# Mutating a minibinder against an Rrf2 family regulator

The target was an Rrf2 family transcriptional regulator from Saganbacteria.

Target sequence: MRFSIKVKYGLQALLELAANYDKKTLKIGEMANKQKIPIRYLEQLLLVLKRRDLVKSVRGKSGGYMLLKRPFEITMLDVVLAFEGAMEFCACSSKVKKKNIVCEVLTEIESCVKEKLSSITLDDMLARDEKSKKLHTYNI

Starting binder: MESDPEEFERLLRELVKSGRIKSEEDVYRMLMVDPELDDVFGRMLRRMPIEEFYRFEDELMRKYLQ

Here is the predicted structure of the unmutated complex.
Amino acid sequence: MRFSIKVKYGLQALLELAANYDKKTLKIGEMANKQKIPIRYLEQLLLVLKRRDLVKSVRGKSGGYMLLKRPFEITMLDVVLAFEGAMEFCACSSKVKKKNIVCEVLTEIESCVKEKLSSITLDDMLARDEKSKKLHTYNI
Amino acid sequence: MESDPEEFERLLRELVKSGRIKSEEDVYRMLMVDPELDDVFGRMLRRMPIEEFYRFEDELMRKYLQ
């Protein structure tokens, strides 16, 4: 089971924007080069994120992209839904009134996955990344 | 049995022929809404050296979209 590569690349771009939240905008070329994403593909990923009100573009000398919401307000579920659409593990949707044990179990798993994704923010991911990069043994 | 690049070219050709893709920008826009096209594109990005991918992409755009 695998998310589309656009979810991976979209998250990589969003994490860079989150790390610079309230500091500076980022130019698309910087993000594409650093993350090794085809620049034209990243352009489309950013347009999707903009339509979902997760990022905005800024014109001018200091122009580029920045988050439209705070890093603690953007969840992994937001990003997955932006690129994958509805997340449904079972074909028996709410329009199917017949209960099916397979669909009940798959829907239960789907709910667990959605709950986990909604519990992880960009801010959480940044904090985990900073923690893993800092090896501190200093006292006083 | 077609390779991922052959599959992508076939899908692109069909979309150009139907008028749903008229420019290079349309290709990238379509990747956001067409799951079949996106899946093949993603497989190529994961499996191809990035330089080979850029060459293929450029050749394909010239061939179909000038």
């Amino acid at each position: 089971m695998r998310f589309s590569i656009k979810v991976k690349y979209g998250l990589q771009a969003l994490l860079e924007l989150a790390a610079n939240y309230d500091k500076k905008t980022l130019k698309i070329g910087e993000m594409a080069n650093k993350q090794k994403i085809p620049i034209r593909y990243l352009e489309q990923l950013l347009l999707v994120l903009k339509r979902r009100d997760l990022v905005k573009s800024v014109r001018g000398k200091s122009g580029g992209y920045m988050l439209l919401k705070r890093p603690f307000e953007i969840t992994m579920l937001d990003v997955v839904l932006a690129f994958e659409g509805a997340m449904e593990f079972c074909a028996c949707s709410s329009k199917v009134k017949k209960k099916n044990i397979v669909c009940e179990v798959l829907t239960e798993i789907e709910s667990c996955v959605k709950e986990k994704l909604s519990s992880i923010t960009l801010d959480d991911m940044l904090a985990r990344d900073e923690k893993s990069k800092k090896l501190h043994t200093y006292n006083i | 049995m077609e390779s991922d690049p052959e599959e992508f070219e076939r899908l692109l050709r069909e979309l150009v022929k139907s008028g749903r893709i008229k420019s290079e920008e349309d290709v990238y826009r379509m990747l956001m809404v067409d799951p079949e096209l996106d899946d093949v594109f993603g497989r190529m990005l994961r499996r191809m050296p990035i330089e080979e991918f850029y060459r293929f992409e450029d050749e394909l755009m010239r061939k179909y979209l000038q």

Every structure and every effect on binding described here was computed, and none was measured.

## D38S

D38S, in binder helix 3, was predicted to destabilize the complex. The aspartate had hydrogen-bonded to target S4 and Y41 and formed a salt bridge with target K6. Serine is shorter and uncharged, so it probably could not maintain that network, and the mutant could not be placed reliably on the target.

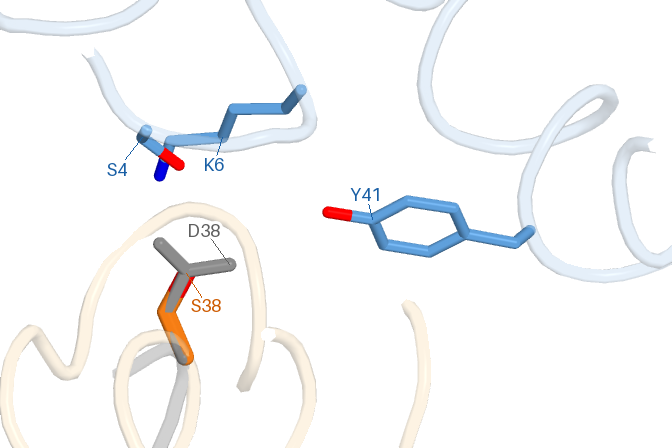
D38S overlaid on the earlier pose, with the old side chain gray, the new one orange and target S4, K6 and Y41 blue. The close-ups each come from a single predicted structure, whose polar contacts are dashed; the discussion ignores those that don't recur across predictions.

## L31I

L31I, in binder helix 2, left the modelled interaction about unchanged. Leucine had rested against target Y41, whereas isoleucine only grazed it. Binder D38 lost its hydrogen bond to that tyrosine, while binder I50 gained contact with target P38. The binder kept L31.

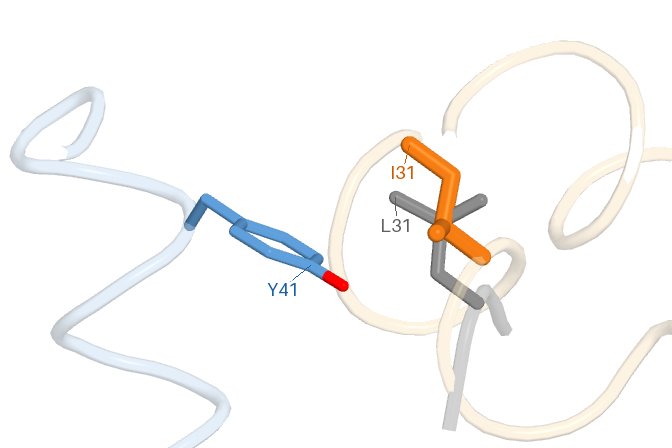
L31I beside target Y41.

## D38Q

D38Q underperformed in silico, with no dependable binding pose. Glutamine can form hydrogen bonds, but it is longer than aspartate and lacks the charge that had paired with target K6. Polarity alone did not seem to suffice.

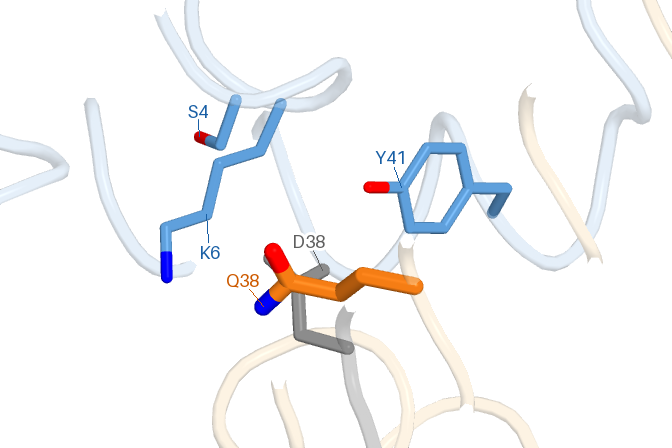
D38Q with target S4, K6 and Y41.

## L31D

L31D was expected to hurt binding, and the mutant's placement was uncertain. It put a carboxylate where leucine had met the ring of target Y41. Since isoleucine was tolerated, the likely problem was the cost of taking a charge out of water at a nonpolar site.

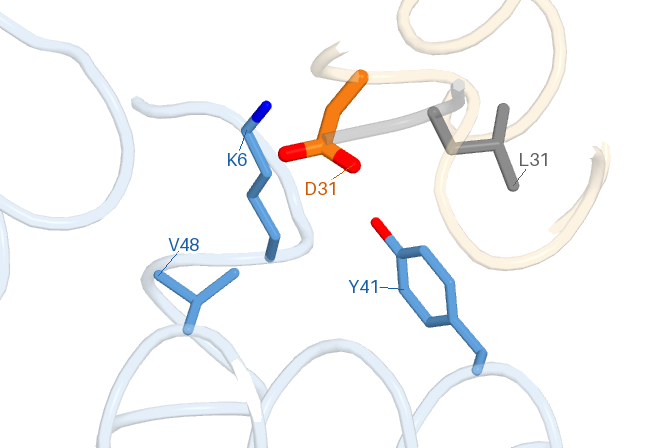
L31D overlaid on the earlier pose, with target K6, Y41 and V48.

## F53Q

F53Q, in binder helix 4, performed about as well in silico as the starting design. Both side chains merely brushed target P38, so there may have been little to lose. Binder I50 also met P38, and binder Y54 gained a hydrogen bond to the backbone of target I39, but the mutation was not kept.

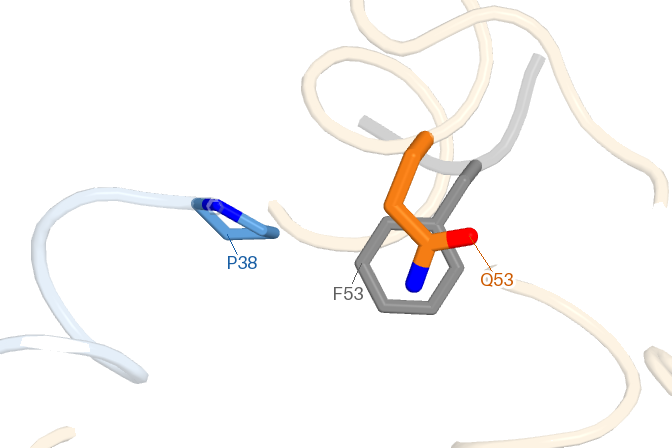
F53Q near target P38.

## L45W

With L45W, in binder helix 3, the modelled interaction got weaker. Leucine had nestled among target I5, P38 and Y41, whereas the tryptophan mutant found no reliable pose. The large, rigid indole was probably too bulky for that space.

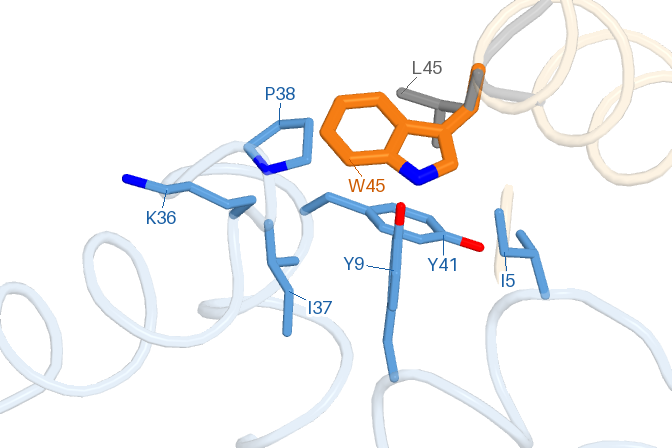
L45W overlaid on the earlier pose, with target I5, Y9, K36, I37, P38 and Y41.

## Y28W

Y28W, in binder helix 2, was predicted to stabilize the complex greatly. Tryptophan touched target R40, Y41 and Q44, as tyrosine had, and its broader ring may have covered them better. Binder I50 gained contacts with target K36 and P38, and binder Y54 hydrogen-bonded to the backbone of target I39. Similar helix 4 contacts had appeared with F53Q without benefit, which pointed to the ring itself. This became the best design so far.

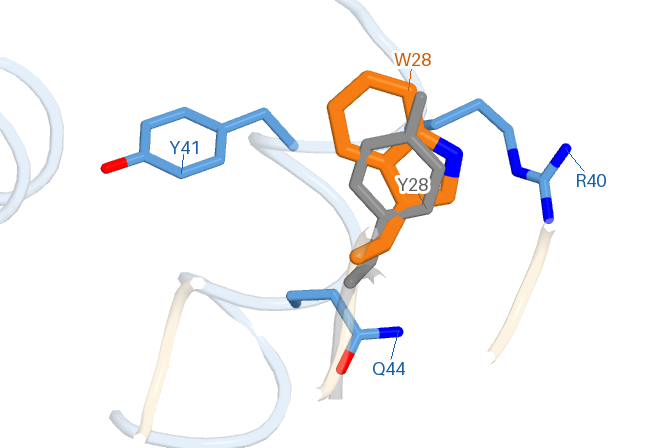
Y28W against target R40, Y41 and Q44.

## E25R

Added to Y28W, E25R in binder helix 2 outperformed that design in silico. The glutamate had formed a salt bridge with target R40, while the arginine made no lasting contact with the target. The contacts therefore did not explain the gain. Y28W+E25R was carried forward.

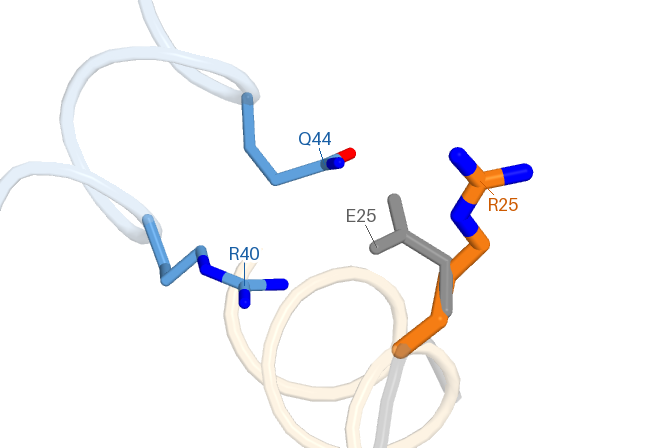
E25R near target R40 and Q44.

## D38N

D38N made the modelled interaction much weaker. In the best design so far, the aspartate hydrogen-bonded to target S4; asparagine instead touched target K6 and hydrogen-bonded to Y41. Binder W28 gained contact with target P38, but binder R46 lost both its hydrogen bond to the backbone of target F3 and its contact with I5. Because the two side chains are nearly the same size, the result suggested a need for negative charge.

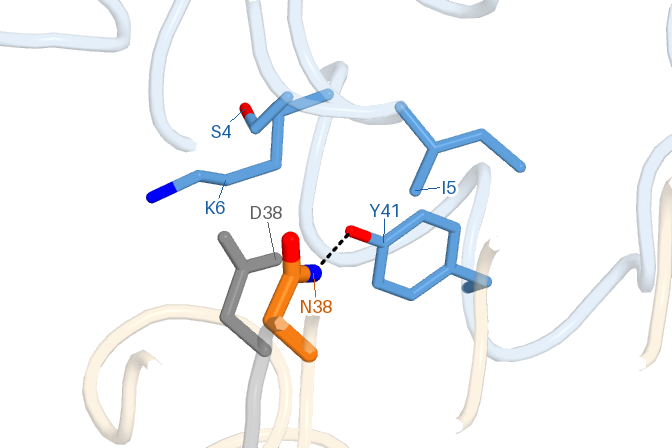
D38N with target S4, I5, K6 and Y41.

## R43Y

R43Y, in binder helix 3, was expected to hurt binding. Arginine had scarcely reached target R2, whereas tyrosine lay against it and formed a hydrogen bond. Binder D39 gained a salt bridge to R2, and binder D38 gained contacts with target K6 and Y41. However, binder R46 lost its hydrogen bond to the backbone of target F3, which may have outweighed these additions.

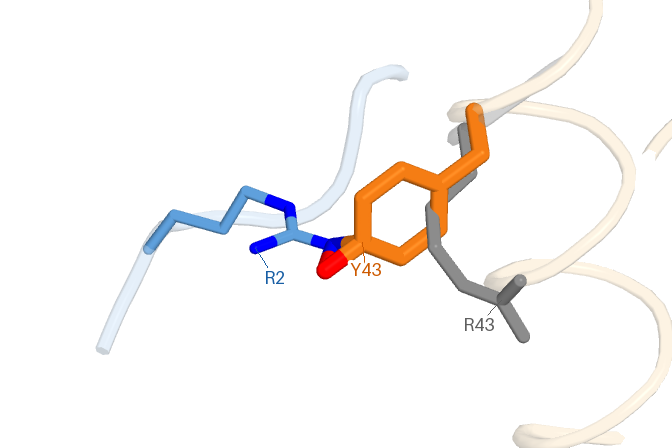
R43Y beside target R2.

## F41L

F41L, in binder helix 3, underperformed by a wide margin in silico. Leucine still touched target Y41, and binder D38 even gained contacts with target K6 and Y41. A plausible explanation was that the smaller aliphatic side chain could not reproduce the fit of an aromatic ring against the tyrosine.

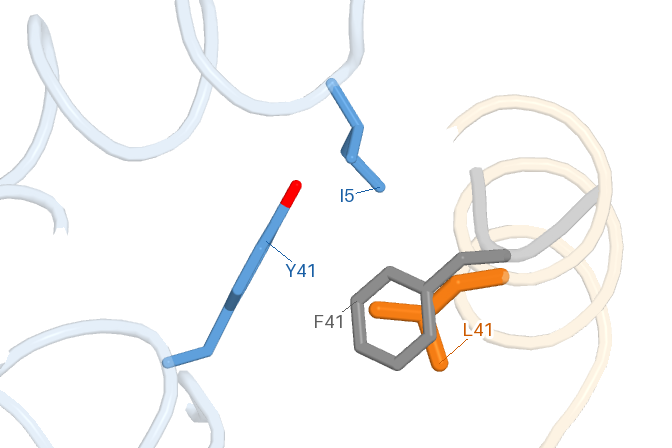
F41L with target I5 and Y41.

## L45M

L45M was predicted to stabilize the complex. Leucine had contacted target I5, Y9 and P38, and methionine retained only P38. Binder F41 now reached target I5, while binder M32 lost contact with target V48. A slender, flexible side chain may have let its neighbors settle better, consistent with the result for bulky tryptophan. Y28W+E25R+L45M became the best design so far.

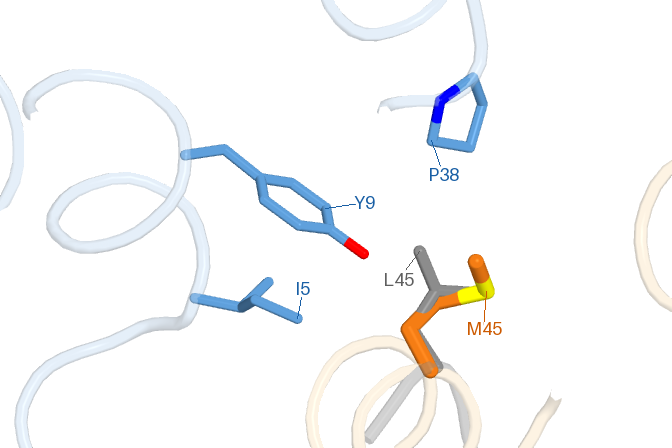
L45M with target I5, Y9 and P38.

## D38N with M45 present

On this new background, D38N was predicted to destabilize the complex. Asparagine again traded the hydrogen bond to target S4 for contacts with K6 and Y41, and binder R46 again let go of target F3 and I5. Binder W28 shifted from target Q44 toward P38, while binder M45 and I50 reached target I5 and I37, respectively. These new contacts evidently did not compensate.

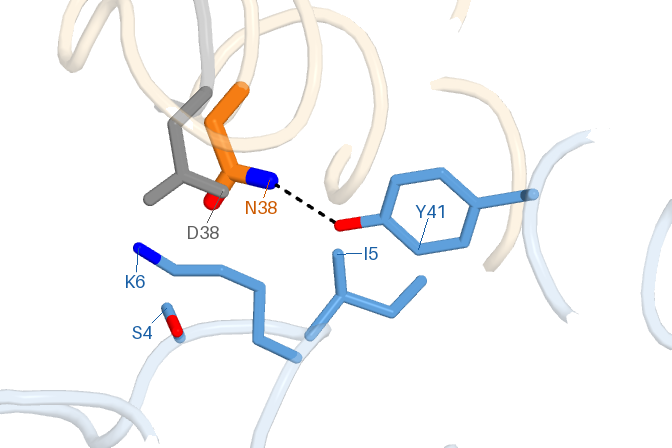
D38N in the M45 design, with target S4, I5, K6 and Y41.

## D38R

The modelled interaction became far weaker with D38R, and no trustworthy pose emerged. A short, negative side chain that hydrogen-bonded to target S4 gave way to a long, positive one, which probably crowded the site and repelled target K6.

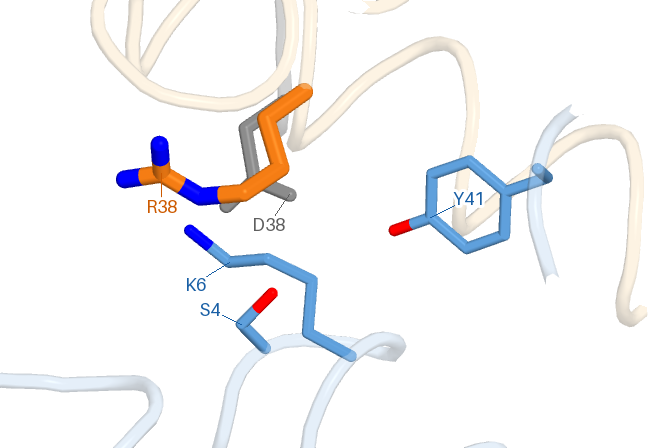
D38R overlaid on the earlier pose, with target S4, K6 and Y41.

## R25A

R25A was expected neither to help nor to hurt. Neither side chain made steady contact with the target. This suggested that the earlier gain from E25R owed more to removing glutamate than to adding arginine. R25 stayed.

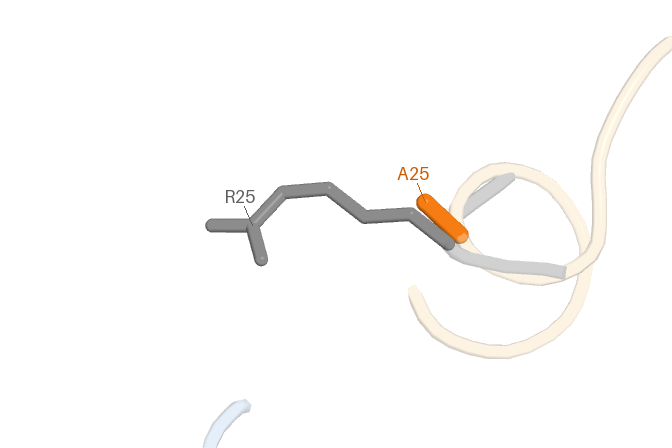
R25A, with no target residue close enough to be drawn.

## I50V

I50V, in binder helix 4, made little difference in silico. The smaller valine preserved isoleucine's contacts with target K36 and P38. Binder E51 gained a salt bridge to target K36, while binder R46 lost contact with target I5. The binder kept I50.

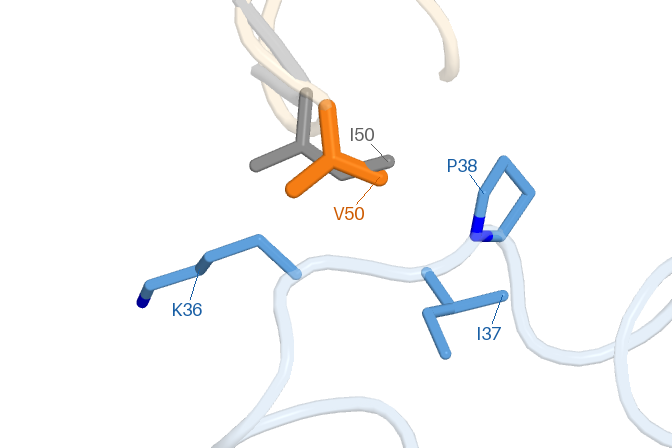
I50V with target K36, I37 and P38.

## What the target wants from a binder

The best design overall was Y28W+E25R+L45M. It far outperformed the starting design in silico, and its interface was predicted with confidence.

Final binder: MESDPEEFERLLRELVKSGRIKSERDVWRMLMVDPELDDVFGRMMRRMPIEEFYRFEDELMRKYLQ

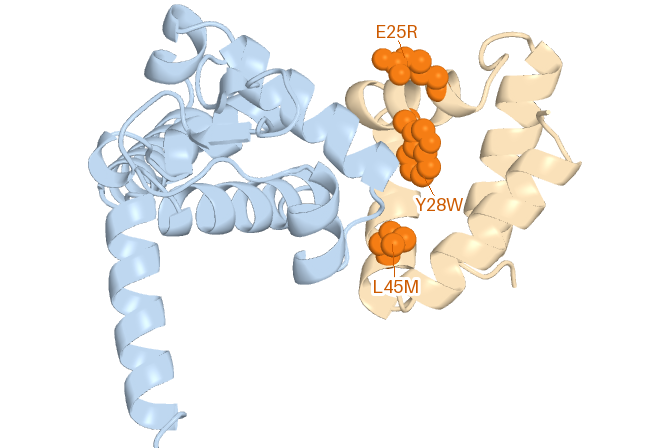
The final complex, with the target pale blue, the binder pale orange and the mutated side chains as orange spheres.

The predictions favored a nonpolar, aromatic-rich surface around target Y41. Binder position 28 did best with tryptophan, spanning target R40, Y41 and Q44, and position 41 preferred phenylalanine to leucine. Position 31 accepted leucine or isoleucine. Binder M32 also covered this patch and hydrogen-bonded through its backbone to target K6, although it was never varied.

Beside target S4 and K6, the predictions favored aspartate at binder position 38 over every replacement tried. Around target P38, they favored flexible methionine at binder position 45 and tolerated isoleucine or valine at 50. The hydrogen bonds from binder R46 and Y54 to the target backbone looked worth preserving, though neither residue was mutated.

The changes to avoid, by these predictions, were removing the negative charge at binder position 38, introducing one at 31, shrinking F41, and placing tryptophan at 45 or tyrosine at 43. Glutamate at 25 was also disfavored despite its salt bridge: the fit of a few side chains appeared to matter more than simply adding contacts.